Scientist: The target is a bacterial methylated-DNA--protein-cysteine methyltransferase.

Target sequence: MKTGWLESPIGLIQLEGTASGLAKVSFVSASEGMASEIPSELEEAAKQLTEYFAGDRSHFTIALAAEGTEFQKRVWKLLTQIPFGKTVSYQSMANRLGDPKVIRAAAAANGKNPIAILIPCHRVIGSDGSLTGYAGGLERKKWLLAHENPVKQTSLF

Starting minibinder sequence: PTEFEYLAMFIRLYIGMVRERLAEALAKEPTDENVAKIERYQDLLVFYGEYLAKTLAEVARERAQ

Predicted structure:
């Protein structure tokens, strides 16, 4: 398992992974990072995240190796299908899992997403448009949504 | 540096990257695709500019305490 840090407009990002896949993307305090070379195993992930923040990328091609239960992995795979700049409700996710009764379990799995941004849990919101929660904090969730669909959303106005 | 001071530095880094992309796009032929890129980078610079201003206000608030 290798670790690297990436500067982002919403704080320092810690990356963890191996040659076989990216395992974790999390927001950390700037005091936790070190100015250092990013390990070669994480270079493509860091590059794609930089492109995402610079407005050049809306889709990731990084192999993901998130650990979790089979149910969690089903939820996270579903999340990767939500397009850049779009959102879905927790109810819609439960329906897509084939059982509306799993909405709370799906919401819990969404919150335990180990790979921020690349598994786009920030794109899931309440049916009333409320942000509800985000592991990186609601300010970061709001920022990511606005970044993907910029101020005014003129294409939707 | 404080957390907001680091954040302001990171935001400035990305503003610089988007400005470079905008300058490159402005130097190319105005195809429909290239015009769309220019508009997107301009929107991002407005968005980043607002975010930087809010972040710098937090830095100022910290320094006044």
């Amino acid at each position: 398992m290798k670790t690297g840090w990436l500067e982002s407009p919403i704080g320092l990002i810690q990356l963890e992974g191996t040659a076989s896949g990216l395992a974790k993307v999390s927001f950390v305090s700037a005091s936790e990072g070190m100015a250092s070379e990013i390990p070669s195993e994480l270079e493509e992930a860091a590059k794609q995240l930089t492109e995402y923040f610079a407005g050049d990328r809306s889709h990731f091609t990084i192999a993901l190796a998130a650990e979790g239960t089979e149910f969690q992995k089903r939820v996270w795979k579903l999340l990767t299908q939500i397009p850049f700049g779009k959102t879905v409700s927790y109810q819609s996710m439960a329906n897509r899992l084939g059982d509306p009764k799993v909405i709370r379990a799906a919401a819990a799995a969404n919150g335990k997403n180990p790979i921020a941004i690349l598994i786009p849990c920030h794109r899931v919101i309440g049916s009333d448009g409320s942000l509800t929660g985000y592991a990186g904090g609601l300010e970061r969730k709001k920022w990511l949504l606005a970044h993907e669909n910029p101020v005014k959303q003129t294409s939707l106005f | 540096p404080t957390e907001f001071e680091y954040l302001a530095m990171f935001i400035r880094l990305y503003i610089g990257m988007v400005r470079e992309r905008l300058a490159e796009a402005l130097a190319k032929e105005p195809t429909d695709e290239n015009v769309a890129k220019i508009e997107r980078y301009q929107d991002l610079l407005v968005f980043y500019g607002e975010y930087l201003a809010k972040t710098l206000a937090e830095v100022a608030r910290e320094r006044a305490q």

Colleague: All structures and outcomes here are computed predictions, not measurements.

Scientist: In the binder, L13 grazes target E7, M17 rests on target T50, and R40 hydrogen-bonds to the backbone of target G55. What would you expect from L13H, M17V and R40T together?

Colleague: Expect stronger binding, probably; this candidate becomes the running best. The new side chains only brush target E7, A54 and G55, respectively. Elsewhere, binder F10, Y41 and L44 gain packing against target A30, D56 and A54, while binder Y14 stops packing against target E7. Shorter side chains may let the helices settle differently, but no single mutation can take the credit.

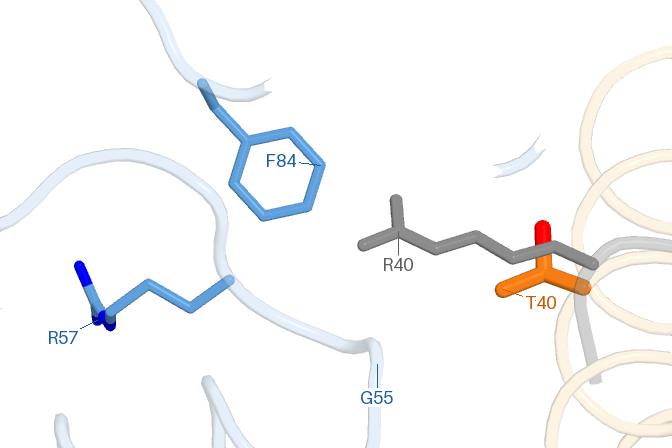
R40T near target G55, R57 and F84, with the old side chain gray, the new one orange and target residues blue. Each close-up shows one of several predicted models, with close polar atoms joined by dashes; only those that persist from model to model count as bonds in the text.

Scientist: Binder L44, on helix 2, now sits against target A54. Should L44M go into the affinity-maturation round?

Colleague: No; it is predicted to undermine binding severely. No reliable bound arrangement emerges. Perhaps branched leucine fits a space that the longer, more flexible methionine cannot.

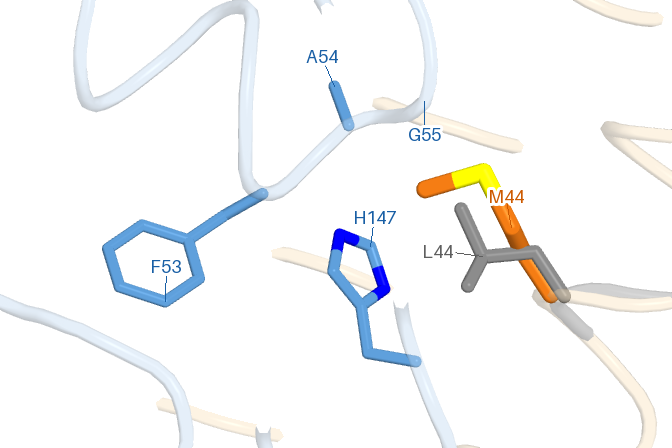
L44M overlaid on the earlier pose, near target F53, A54, G55 and H147.

Scientist: Binder Y6 contacts target A30 and M34, binder V18 meets target A54, and binder D43 skims target P150 and K152. Do Y6V, V18P and D43Y do anything to binding at all?

Colleague: Yes, they greatly weaken predicted binding, leaving the binder's placement uncertain. Proline inside helix 1 is a plausible culprit because it interrupts backbone hydrogen bonding, though its effect isn't isolated.

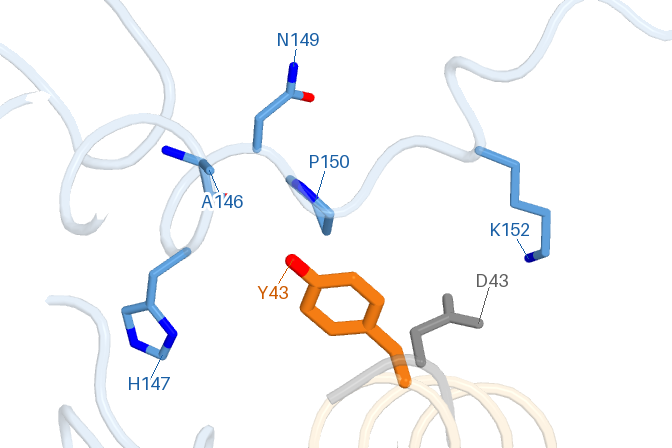
D43Y overlaid on the earlier pose, near target A146, H147, P150 and K152.

Scientist: Binder Y51, on helix 2, lies against target I10 and W143. In the computational model, does Y51H tighten or loosen the complex?

Colleague: It tightens the modelled complex and joins the running best. Histidine packs against target P9 and W143, hydrogen-bonding to both W143 and the P9 backbone. The smaller ring probably puts its nitrogens within reach of these partners while still offering a flat packing surface.

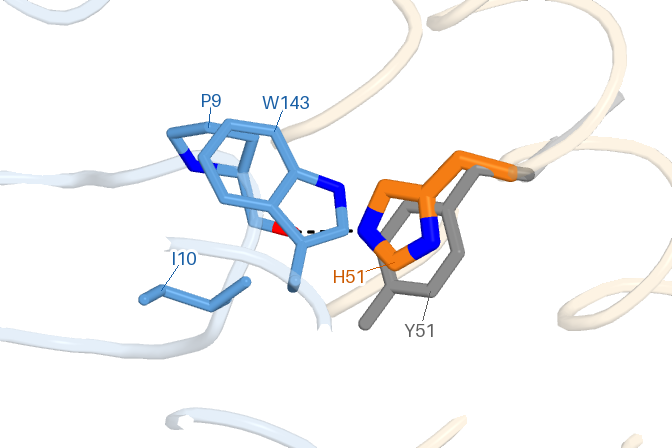
Y51H with target P9, I10 and W143.

Scientist: Binder Y14, on helix 1, hydrogen-bonds to the target's E7 backbone and nestles among its S8, P9, T50 and F53. How does Y14V fare against the running best?

Colleague: It fares far worse in the prediction. The binder shifts, valine meets target M93 and F157 instead, and binder F10 and Y41 lose packing contacts. Valine seems too small to hold the original site, and its side chain cannot hydrogen-bond.

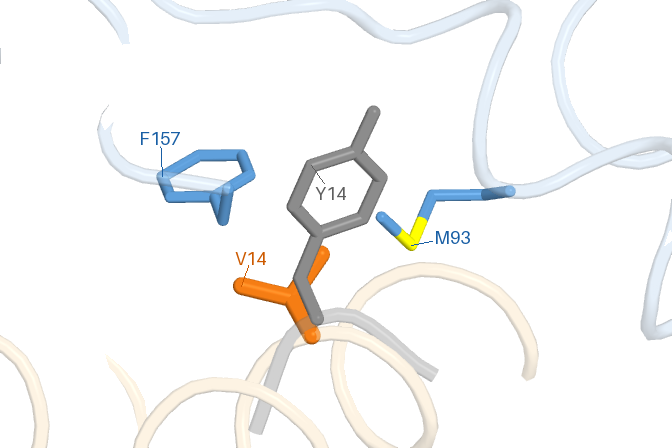
Y14V near target M93 and F157, with the old binder overlaid on the new pose.

Scientist: Binder Y48 leans on target P9 and W143 and hydrogen-bonds to the backbone of target F53. What would you expect from Y48F?

Colleague: Expect much weaker binding, likely. The model finds no convincing complex. Phenylalanine lacks only the hydroxyl, which suggests that the bond to the target backbone is an important anchor.

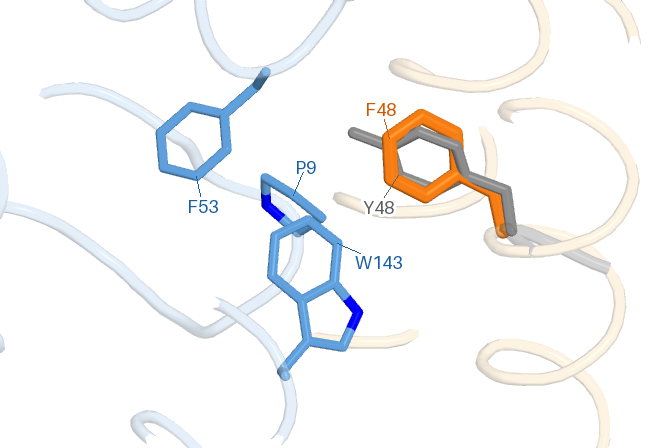
Y48F overlaid on the earlier pose, with target P9, F53 and W143.

Scientist: Binder E3 hydrogen-bonds to target S29 and the A30 backbone, binder D43 grazes target K152, and binder H51 bonds to target P9 and W143. Should E3R, D43N and H51Q go forward?

Colleague: No; predicted binding drops sharply. Arginine finds no steady partner, and glutamine touches target W143 without either of histidine's hydrogen bonds. Asparagine meets target V151 and binder F10 gains target S8, but the polar contacts lost on both helices probably outweigh that packing.

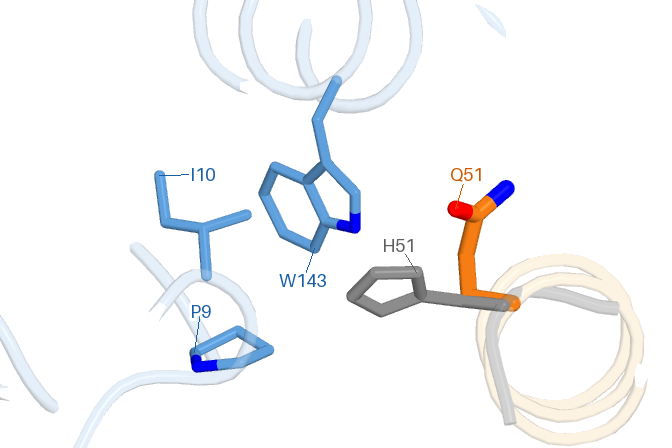
H51Q with target P9, I10 and W143.

Scientist: Binder Y14 fills the site by target P9 and F53, binder R21 forms a salt bridge with target D56, and binder L44 touches target A54. Do Y14G, R21K and L44S affect binding?

Colleague: Yes, they weaken it drastically in the model, with no dependable pose. Glycine removes the aromatic ring and can destabilize a helix, while serine gives up hydrophobic surface. Either could contribute.

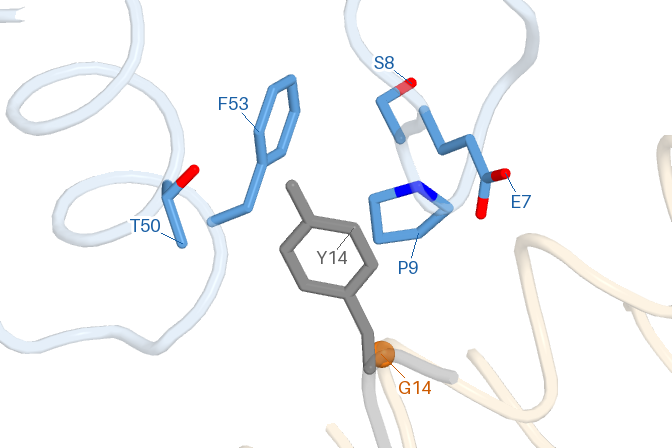
Y14G with target E7, S8, P9, T50 and F53.

Scientist: Does Y14W, replacing that same tyrosine between target P9 and T50, tighten or loosen the complex?

Colleague: Neither; the modelled binding is about the same, so tyrosine stays. Tryptophan keeps the packing and the bond to the target's E7 backbone. It also reaches target A54, which binder V18 stops contacting. A large aromatic side chain with a hydrogen-bond donor appears to be what suits this site.

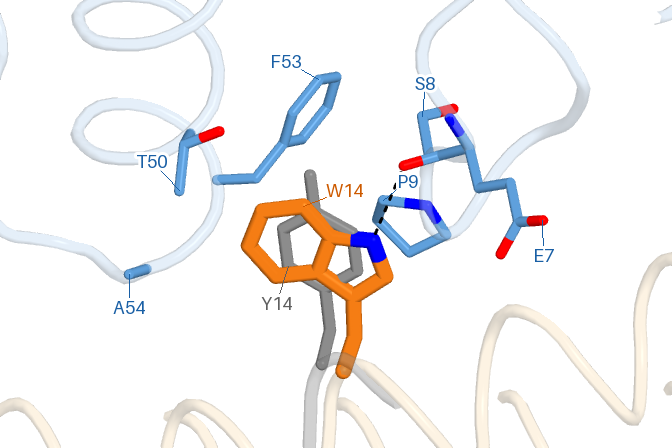
Y14W with target E7, S8, P9, T50, F53 and A54.

Scientist: Binder R21, on helix 1, pairs with target D56. How does R21K alone fare?

Colleague: About equally in the prediction, and it isn't kept. Lysine preserves the salt bridge and also touches target A54, so either positive side chain seems adequate. That points toward Y14G or L44S as the trouble in the earlier combination.

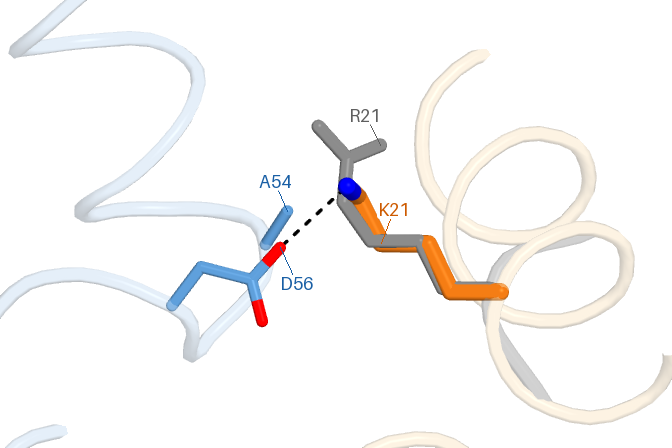
R21K with target A54 and D56.

Scientist: Binder E3 bonds to target S29 and A30, binder Y6 covers that same alanine, and binder R21 pairs with target D56. What would you expect from E3D, Y6W and R21P?

Colleague: Expect far weaker binding, likely. The binder cannot be placed with confidence. Proline removes the charge needed for the salt bridge and may distort helix 1, but the shorter aspartate and bulkier tryptophan could also matter.

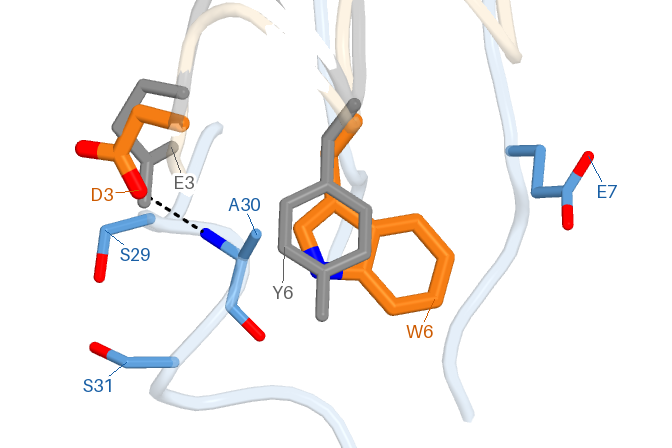
E3D and Y6W with target E7, S29, A30 and S31.

Scientist: Binder E3 and Y6 hold the target's S29 and A30 patch, while binder E39 has no lasting target contact. Should E3L, Y6K and E39T go into the maturation round?

Colleague: No; they are predicted to undermine binding. Leucine and threonine have no stable partners, and lysine only skims target A30 and E32. Binder F10 also trades target A30 for S8. Losing the hydrogen bonds and aromatic packing around that patch is the likely cost.

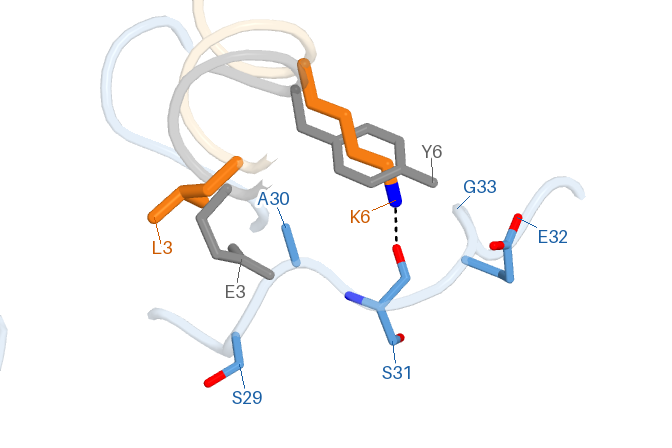
E3L and Y6K with target S29, A30, S31, E32 and G33.

Scientist: Binder T40 makes only glancing contact with target G55. Does T40Q do anything to binding?

Colleague: Not really; it is predicted to be neutral, and threonine stays. Glutamine makes no persistent contact. A salt bridge appears between binder K37 and target D56, but brings no evident benefit.

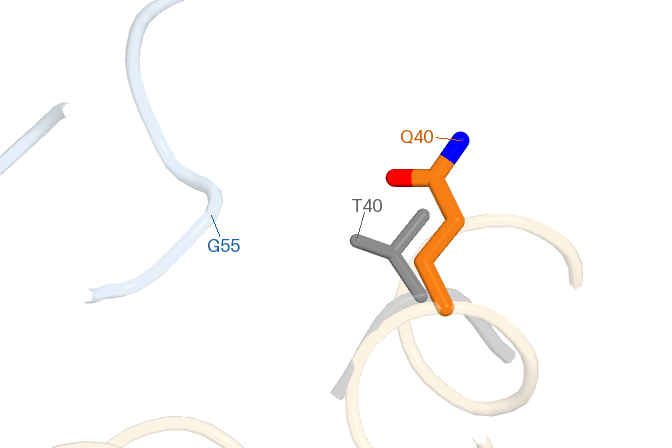
T40Q beside target G55.

Scientist: Binder H13 just brushes target E7. Does H13Y tighten or loosen the complex?

Colleague: Neither; computed binding is essentially unchanged, so histidine remains. Tyrosine brushes the same residue, suggesting that this position lies at the rim, where a larger ring has little to engage.

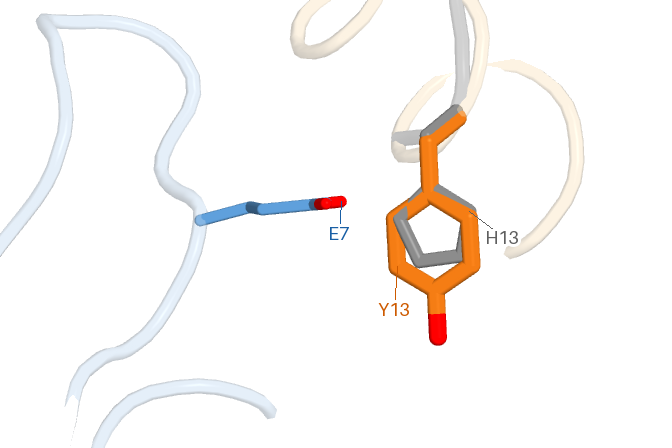
H13Y beside target E7.

Scientist: Binder F10 lies against target E7, G11, L12 and A30, binder H13 grazes target E7, and binder Y41 hydrogen-bonds to target D56. How does a candidate with F10N, H13Y and Y41R fare?

Colleague: It fares worse in the model. Asparagine hydrogen-bonds to target E7 and touches S8, the new tyrosine has no steady contact, and arginine forms a salt bridge with target D56. Binder Y14 loses its backbone bond and target S8, and binder L44 loses target A54, although binder L7 and Y14 gain other packing. The new polar pairs apparently cannot replace what is lost. Since H13Y was neutral alone, suspicion falls on the other two.

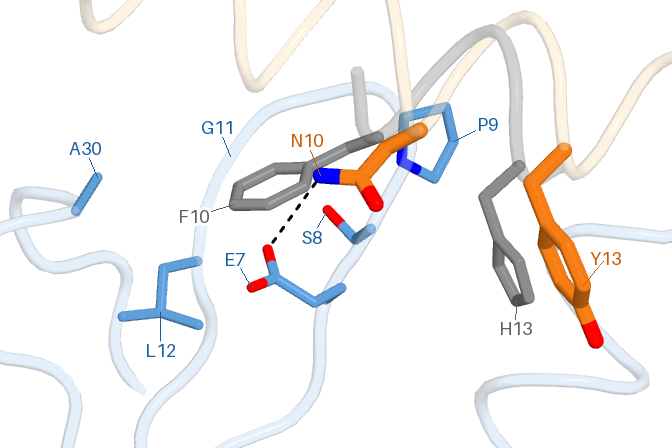
F10N and H13Y with target E7, S8, G11, L12 and A30.

Scientist: Binder F4 and A23 have no consistent target contacts, and binder D43 skims target K152. What would you expect from F4L, A23E and D43N?

Colleague: Expect roughly unchanged binding; none is carried forward. The first two positions remain unengaged, asparagine grazes target Q153, and binder F47 gains packing there. These positions seem peripheral, which also makes D43N an unlikely cause of the earlier loss with E3R and H51Q.

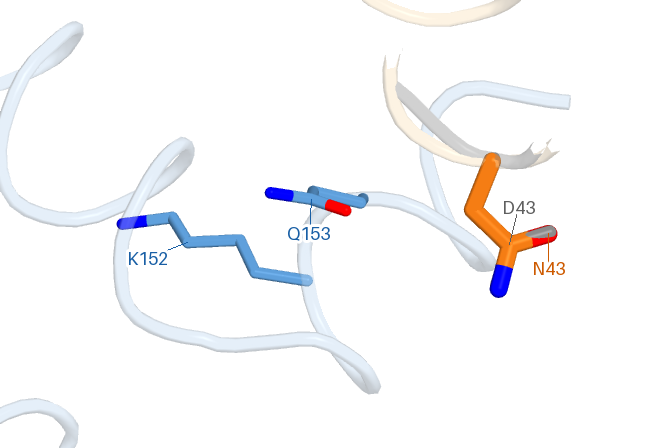
D43N with target K152 and Q153.

Scientist: Should D43H go forward, replacing that aspartate at the edge of target K152?

Colleague: It's optional; predicted binding seems unaffected, and the running best stands. Histidine only brushes target P150 and Q153, probably too lightly to matter.

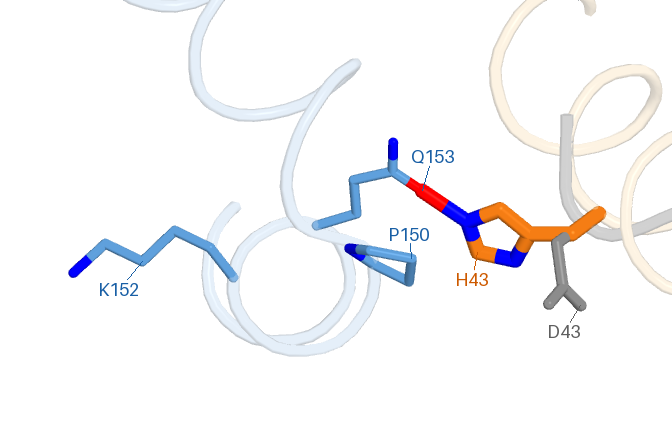
D43H with target P150, K152 and Q153.

Scientist: Binder Y14 bonds to the target's E7 backbone and contacts its S8, P9, T50 and F53. Does Y14S do anything to binding?

Colleague: Yes, it greatly weakens predicted binding, and no trustworthy pose remains. Serine has a hydroxyl, but is presumably too short to deliver it to that backbone or fill the ring's space.

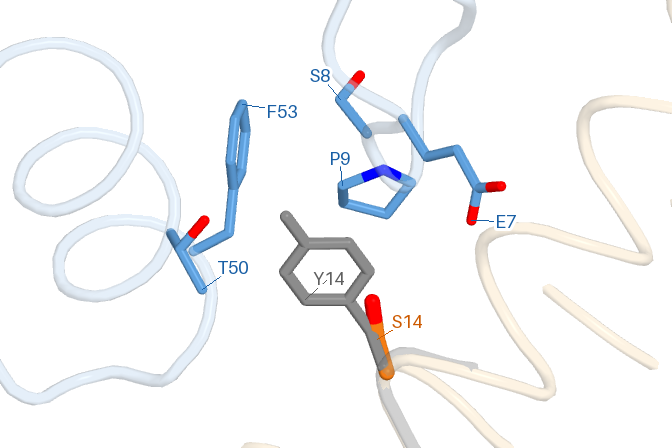
Y14S overlaid on the earlier pose, with target E7, S8, P9, T50 and F53.

Scientist: Which candidate is best overall?

Colleague: The one carrying L13H, M17V, R40T and Y51H. It is predicted to bind far better than the starting design, with a confidently modelled interface.

Final sequence: PTEFEYLAMFIRHYIGVVRERLAEALAKEPTDENVAKIETYQDLLVFYGEHLAKTLAEVARERAQ

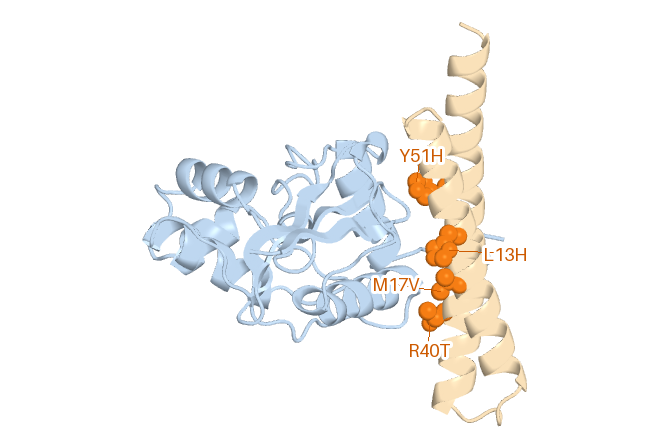
The final complex, with the target pale blue, the binder pale orange and side chains that differ from the start as orange spheres.

Scientist: What does this target want from a binder?

Colleague: The predictions favor rings that both pack and hydrogen-bond around target P9. On the binder, that means tyrosine or tryptophan at 14, tyrosine at 48 and histidine at 51, each reaching the target's backbone. Hydrophobic support comes from binder L7 and I11 at target I10 and P9, binder Y6 and F10 at target A30, binder V18 and L44 at target A54, and binder F47 at target W143, A146 and H147.

For polar contacts, they favor keeping binder E3 by target S29, and binder Y41 plus arginine or lysine at 21 by target D56. Binder positions 13, 40 and 43 tolerate some variation. The predictions argue against small residues at 14, phenylalanine at 48 and methionine at 44. Less certainly, because those mutations came in groups, they also discourage prolines in helix 1 and giving up the glutamate at 3 or the rings at 6 and 10.